# Reading a minibinder interface on a DUF1830 protein

The target is a DUF1830 domain-containing protein from Planktothrix.

Target sequence: MQTVKLAVDSMKTEILCGYKNPTKQVQILRMETTVRGYFERVIFPGEYCLFVGESNMDLEVYSSGDPTRIELEKISCDTLKVEETE

Starting minibinder sequence: MLKGISKKQLLRVIRLLMRMYRKISGGNYSEEDMKFIYALVYLLIKAKFNLPPHKESDRRVLKILEKYYKKHPSKELKEIIDALN

In silico complex, binder last:
Amino acid sequence: MQTVKLAVDSMKTEILCGYKNPTKQVQILRMETTVRGYFERVIFPGEYCLFVGESNMDLEVYSSGDPTRIELEKISCDTLKVEETE
Amino acid sequence: MLKGISKKQLLRVIRLLMRMYRKISGGNYSEEDMKFIYALVYLLIKAKFNLPPHKESDRRVLKILEKYYKKHPSKELKEIIDALN
Repeated sequence: MQTVKLAVDSMKTEILCGYKNPTKQVQILRMETTVRGYFERVIFPGEYCLFVGESNMDLEVYSSGDPTRIELEKISCDTLKVEETE
Repeated sequence: MLKGISKKQLLRVIRLLMRMYRKISGGNYSEEDMKFIYALVYLLIKAKFNLPPHKESDRRVLKILEKYYKKHPSKELKEIIDALN
């Protein structure tokens, strides 16, 4: 009973997220999740990535427009939540 | 034994990127050229932010680099590939 409830509670904090790289350059997605641990994906221009994020957690997006400019952006997983068909 | 990109390798990545950007600005580039640029930018980000190696991402990038090397061999690219293995 408690083990099942804890697993359900962990799933409540996890959300299915979608991210599309909107730039013309490669990006690296990074996140240190509390449930699943370290997450990283390399995302080429125009690619989609489905991943399990967490409520109130930020996805780190590392990108570069050219060799002289490297940027880190943080995007809330809550804004990336994918709606399931009802 | 897997290691990140050194400062010397970062310089090689930047030089290759500048060559590729010049090539794409000239209009004669292929899908393979673009994938190669993406792989180089991946390495650039990893080196500049001192991000740790990541097995799945590194493998994907290494395959792209090796495929490009087969058609466009160079010493600079070989040094980068060897550093990732």

Nothing here is measured experimentally: structures and binding effects alike are computational predictions.

## Helix 2

The first variant carries Leu44→Phe, in helix 2 of the binder, and is predicted to be neutral. Leucine rests against Pro67 and Ile70 in a target loop, and phenylalanine keeps the same partners, while the binder's neighbouring Ile45 picks up a contact with target Ser64. There appears to be room for a ring here, but no particular reward for one. The starting design remains the template, meaning the best design so far, on which the next variant is built and against which it is judged.

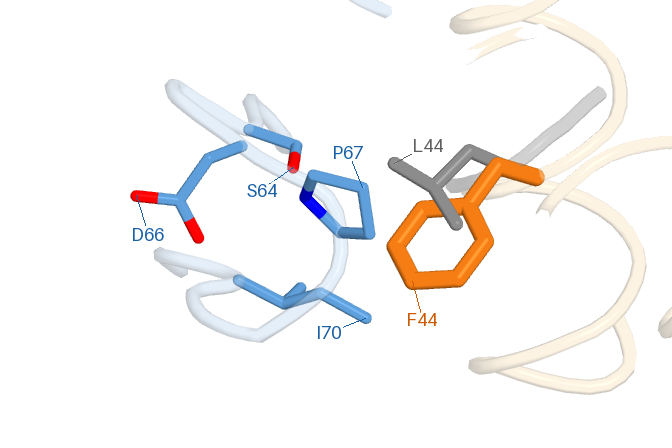
Leu44→Phe, with the old side chain in gray, the new one in orange, and target Ser64, Asp66, Pro67 and Ile70 in blue. Throughout, dashed lines are the polar contacts of just the one model drawn; the description keeps to bonds found in a majority of the models.

Earlier in the same helix, Tyr38→Ile is predicted to be strongly deleterious. The binder's tyrosine lies against target Phe44 and Pro45, whereas the isoleucine variant cannot be placed reliably on the target, so there are no new contacts to inspect. Isoleucine is hydrophobic, but it branches right beside the backbone, and that shape may keep it from reaching this patch comfortably. Tyrosine stays.

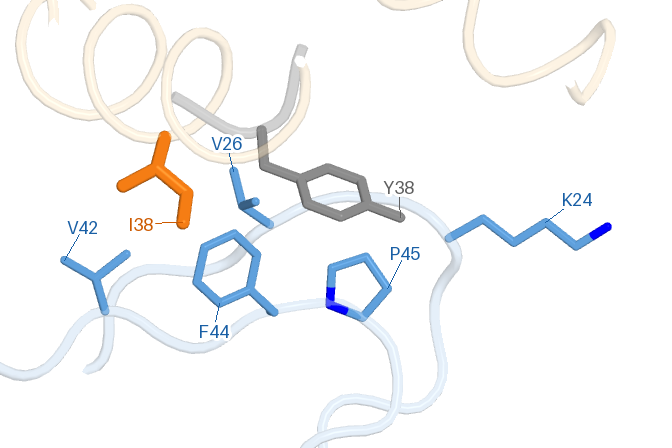
Tyr38→Ile beside target Lys24, Val26, Val42, Phe44 and Pro45.

## Helix 2, the following loop and helix 4

Leu51→Phe, in the binder loop after helix 2, is predicted to be beneficial. Both side chains contact Arg30 and Tyr62 on the target's strands, and in the variant binder Lys46 also packs against target Glu40. A flat ring can lie along an arginine side chain and meet another aromatic ring over a broad surface, so the likely gain is a better fit to the same neighbours. Phe51 enters the template.

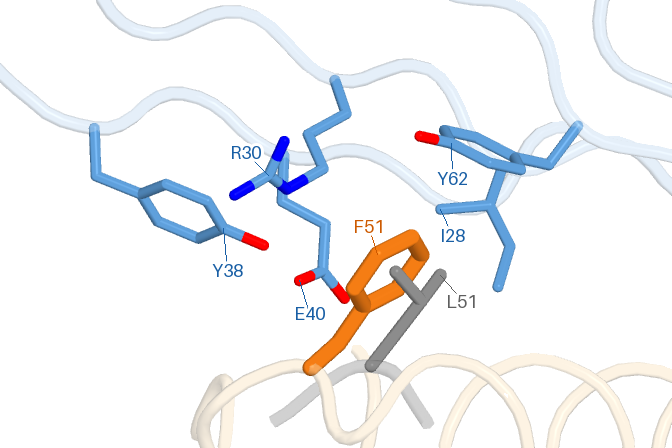
Leu51→Phe among target Ile28, Arg30, Tyr38, Glu40 and Tyr62.

Back in helix 2, the prediction for Leu44→Met is beneficial. In this template the leucine contacts target Pro67, and methionine does just the same, so the contacts alone do not explain the improvement. One possibility is that a flexible, unbranched chain settles around the proline more closely than either leucine or phenylalanine can. Met44 is carried forward with Phe51.

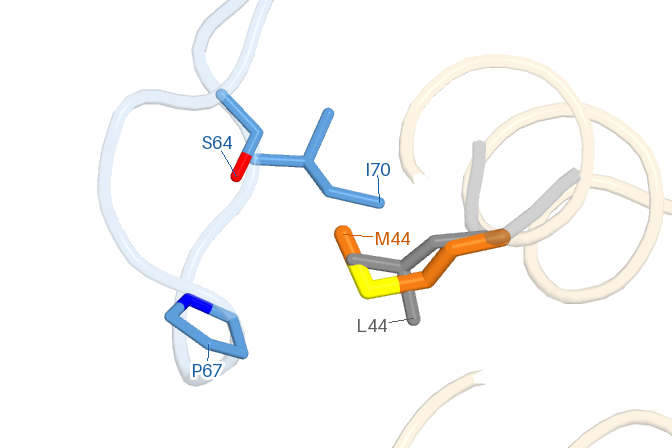
Leu44→Met next to target Ser64, Pro67 and Ile70.

The next variant, Lys75→Pro in binder helix 4, is predicted to be neutral. Neither residue makes a lasting contact with the target. Proline can disrupt a helix because it lacks a backbone amide hydrogen, but any such disturbance here does not show in the modelled binding. The template keeps its lysine.

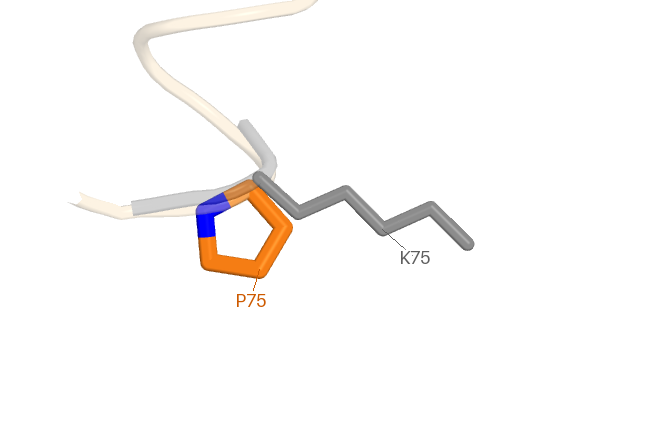
Lys75→Pro, with no target residue near enough to be drawn.

In the binder loop, Phe51→Tyr is predicted to be strongly deleterious. The ring still touches target Arg30 and Tyr62, and it even adds a hydrogen bond to Tyr62. Nearby, however, binder His54 loses its hydrogen bond to the backbone of target Glu40. Accommodating the hydroxyl may shift the loop, or stripping water from it may cost more than the new bond repays. A new interaction always has to be weighed against changes around it. Phe51 is retained.

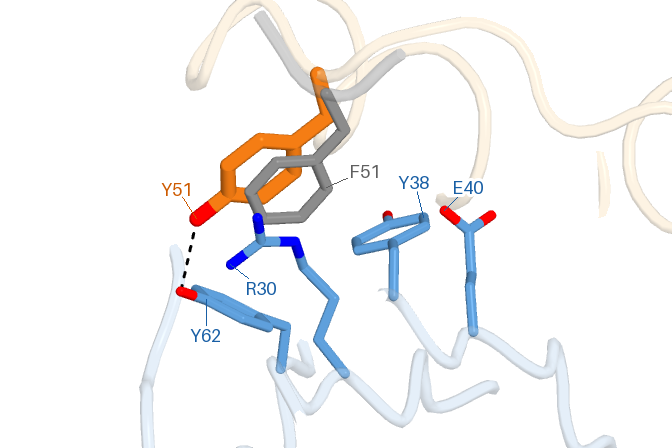
Phe51→Tyr with target Arg30, Tyr38, Glu40 and Tyr62.

## Helices 3 and 1

For Ser57→Arg, in binder helix 3, the predicted effect is severely deleterious. The small serine sits against target Val42, and with arginine in its place no trustworthy bound arrangement emerges. A long side chain probably has too little room so close to the target strand, and its positive charge may also be unwelcome near target Arg41. The mutation is dropped.

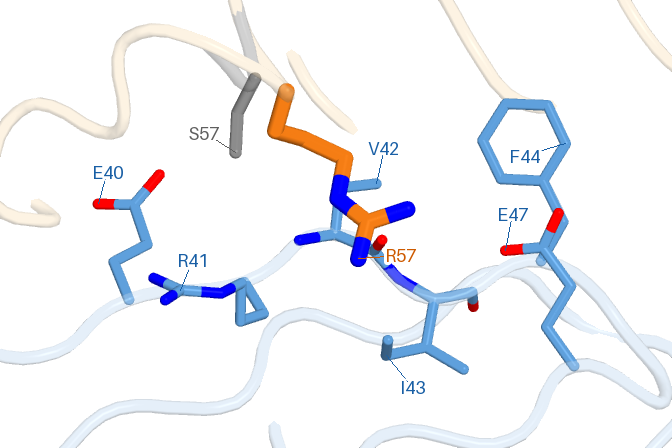
Ser57→Arg, overlaid on the template's pose, near target Glu40, Arg41, Val42, Phe44 and Glu47.

Tyr21→Phe removes a hydroxyl from binder helix 1 and is predicted to be neutral. Either ring lies against target Pro67. Aromatic faces pair well with proline rings, and the result suggests that the ring supplies this contact with little help from the hydroxyl. The template is unchanged.

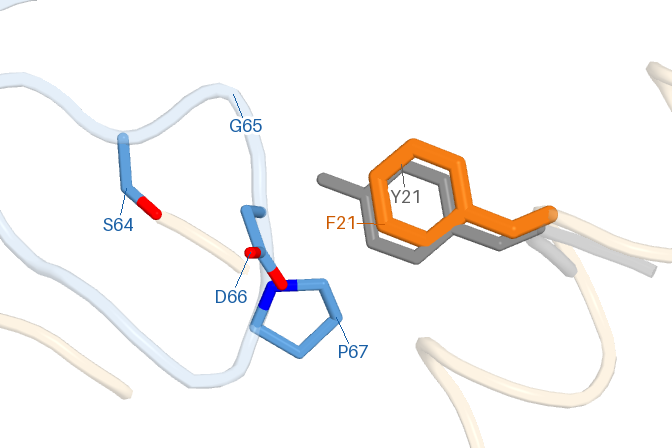
Tyr21→Phe beside target Ser64, Gly65, Asp66 and Pro67.

In helix 3, Arg60→Lys is predicted to be neutral. The binder's arginine touches target Phe44, forms a salt bridge with target Glu47 and donates a hydrogen bond to the backbone of target Val42. Lysine preserves the Phe44 contact and the salt bridge but simply packs against Val42, while binder Ser57 gains a hydrogen bond to target Glu40. A positive charge on a long stalk seems sufficient, though the new bond could also be compensating for the lost one. Arg60 remains.

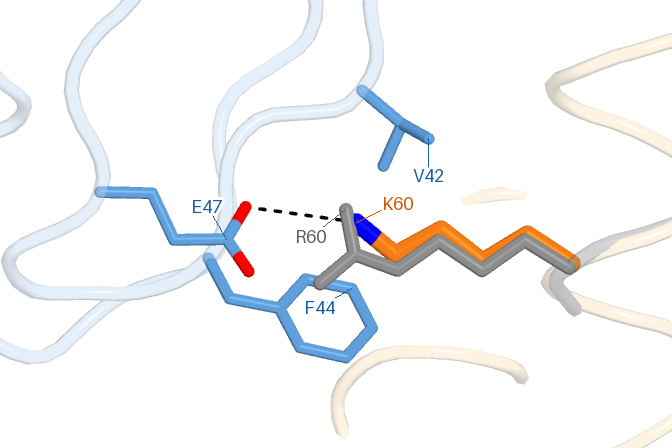
Arg60→Lys with target Val42, Phe44 and Glu47.

## Across the target's strands

Ile45→Asp, in binder helix 2, is predicted to be highly deleterious. Isoleucine nestles among target Ile28, Tyr62, Ser63 and Ile70, and the aspartate variant yields no dependable model of the complex. The probable cause is that a carboxylate would have to give up its water to enter a largely nonpolar site, while also failing to replace the hydrophobic packing. The template keeps Ile45.

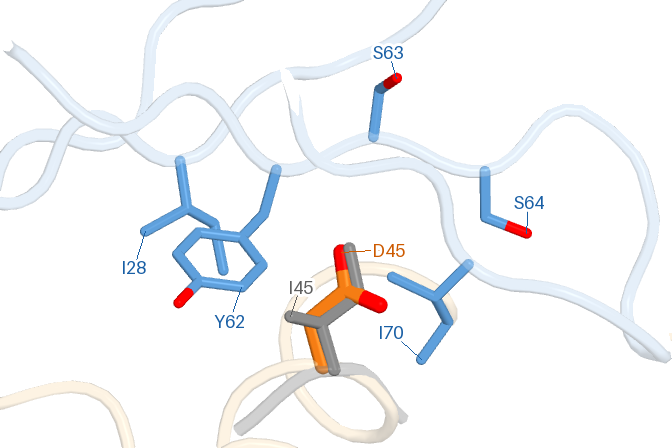
Ile45→Asp, overlaid on the template's pose, among target Ile28, Tyr62, Ser63, Ser64 and Ile70.

The binder loop mutation Pro52→Asn is predicted to be strongly deleterious. Proline leans on the target's Tyr38, but with asparagine the binder's position becomes uncertain. Proline both offers a nonpolar surface to the aromatic ring and restricts its own backbone. Losing either property could matter, and this variant cannot separate them. Pro52 stays.

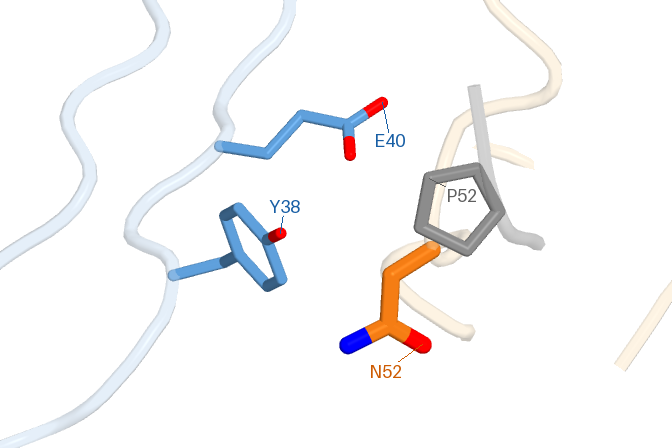
Pro52→Asn near target Tyr38 and Glu40.

Returning to helix 3, Ser57→Asp is predicted to be beneficial. Aspartate keeps serine's contact with target Val42 and adds a hydrogen bond to that residue's backbone. The surroundings adjust as well: binder Phe51 now reaches target Ile28 and Glu40, while hydrogen bonds disappear between binder Tyr42 and target Glu40, and between binder Arg60 and the Val42 backbone. A short acceptor seems well matched to the backbone of this strand, although the extra packing by Phe51 may contribute too. Asp57 joins Met44 and Phe51 in the template.

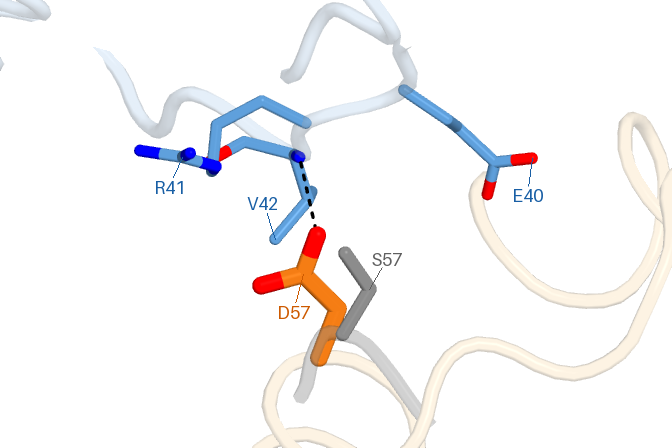
Ser57→Asp against target Glu40, Arg41 and Val42.

Asp57→Glu lengthens that side chain by one methylene group, a change predicted to be strongly deleterious. Locally the contacts look attractive. Glutamate retains the packing and backbone hydrogen bond at target Val42 and adds a salt bridge to target Arg41, and binder Tyr42 and Arg60 recover their hydrogen bonds.

The apparent costs lie elsewhere. Binder Asp58 comes close to the like charge of target Glu40, binder Phe51 loses its packing against Glu40, and binder His54 loses its bond to the Glu40 backbone. Binder Lys46 also parts from target Ile28. The longer side chain plausibly pushes the binder out of its better fit, which would agree with the result for arginine here. Asp57 is kept.

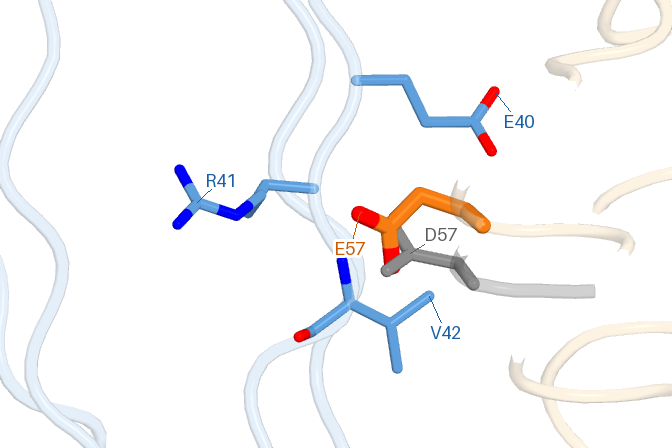
Asp57→Glu against target Glu40, Arg41 and Val42.

## Rings in helix 2 and the loop

With Tyr42→Met in binder helix 2, the prediction is severely deleterious. Methionine touches target Ile28 and Val42, as tyrosine does, but binder His54 loses its hydrogen bond to the backbone of target Glu40, and binder Asp57 ends up near that glutamate's negative charge. The rigid ring may act as a spacer that holds neighbouring polar groups in position, a job that a flexible chain would do poorly. The template retains Tyr42.

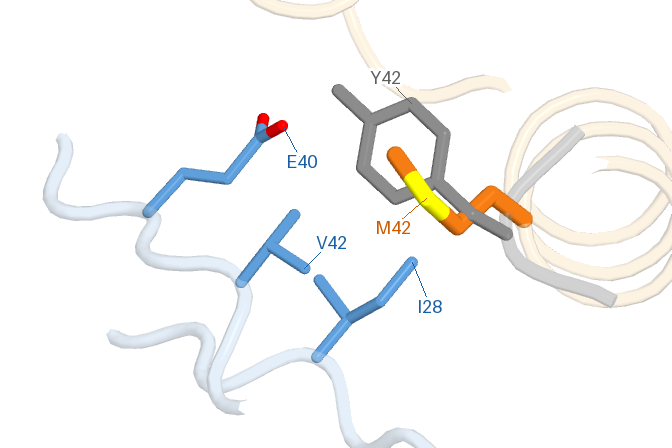
Tyr42→Met with target Ile28, Glu40 and Val42.

One helical turn earlier, Tyr38→Leu is predicted to be neutral. The binder's tyrosine contacts target Val26, Phe44 and Pro45 in this template. Leucine keeps those partners and adds target Gln25, while binder Tyr21 gains a contact with target Asp66. An aromatic ring therefore seems dispensable at this position. Leucine branches farther from the backbone than isoleucine and suits helices better, which may explain why the isomers fare so differently, although they are tested on different templates. Tyrosine remains in place.

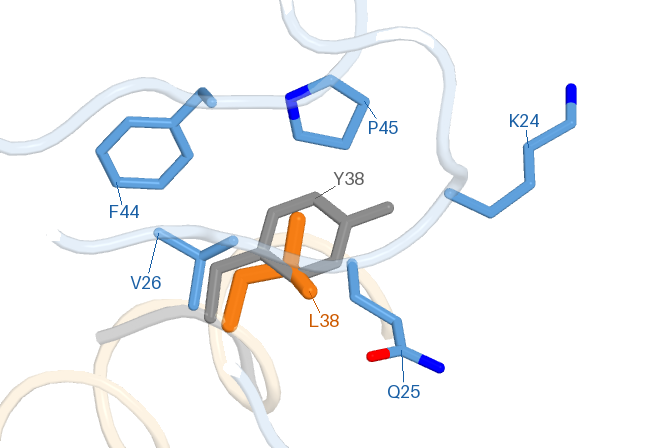
Tyr38→Leu beside target Lys24, Gln25, Val26, Phe44 and Pro45.

In the binder loop, His54→Phe is predicted to be strongly deleterious. Histidine packs against target Glu40 and hydrogen-bonds to its backbone, whereas phenylalanine holds no consistent contact with the target. Binder Asp57 gains a contact with target Arg41, and binder Lys46 loses one with target Ile28. Phenylalanine has no ring nitrogen to form a hydrogen bond, so histidine's value probably lies in its polar chemistry. His54 stays.

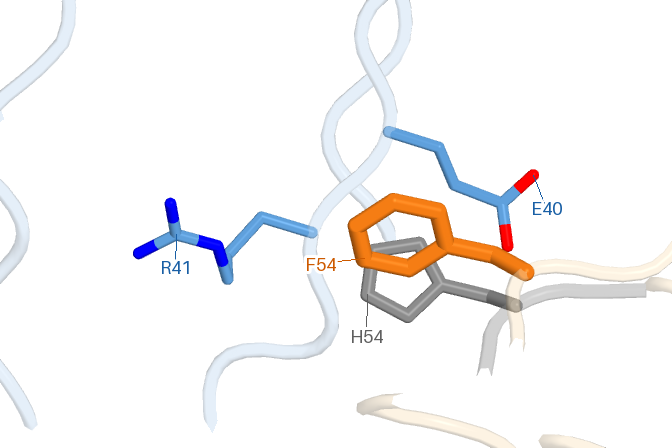
His54→Phe near target Glu40 and Arg41.

## The whole interface

The best design overall combines Leu44→Met, Leu51→Phe and Ser57→Asp. It is predicted to be far better than the starting design, and its interface is modelled with confidence.

Final sequence: MLKGISKKQLLRVIRLLMRMYRKISGGNYSEEDMKFIYALVYLMIKAKFNFPPHKEDDRRVLKILEKYYKKHPSKELKEIIDALN

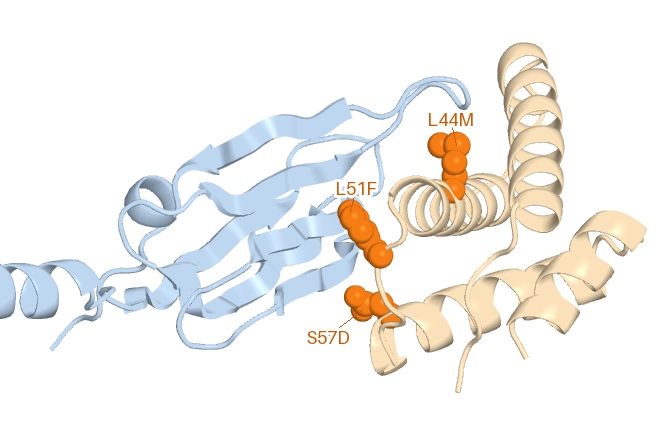
The final complex, with the target in pale blue, the binder in pale orange, and the mutated side chains Met44, Phe51 and Asp57 as orange spheres.

The predictions favour a hydrophobic face on binder helix 2. Ile45 sits among target Ile28, Tyr62 and Ile70, and binder Tyr42 lays its ring over target Ile28 and Val42. Binder position 38 accepts tyrosine or leucine against target Phe44 and Pro45. At target Pro67, methionine is the best residue tried at binder position 44, and either tyrosine or phenylalanine serves at position 21.

In the binder loop and helix 3, they favour Phe51 against target Arg30 and Tyr62, Pro52 against target Tyr38, and arginine or lysine at position 60 opposite target Glu47. Binder His54 and Asp57 supply hydrogen bonds to the target backbone at Glu40 and Val42. The His54 bond is missing from several strongly deleterious variants, which makes it a useful sign of a well-seated loop without proving that its loss is the cause.

The changes the predictions disfavour in the binder are a negative charge at 45, isoleucine's early branch at 38, a flexible chain at 42, a hydroxyl on the ring at 51, loss of Pro52 or His54, and a long side chain of either charge at 57. Binder carboxylates also seem best kept away from target Glu40. On this target, an added hydrogen bond or salt bridge is expected to help only when the surrounding fit is preserved.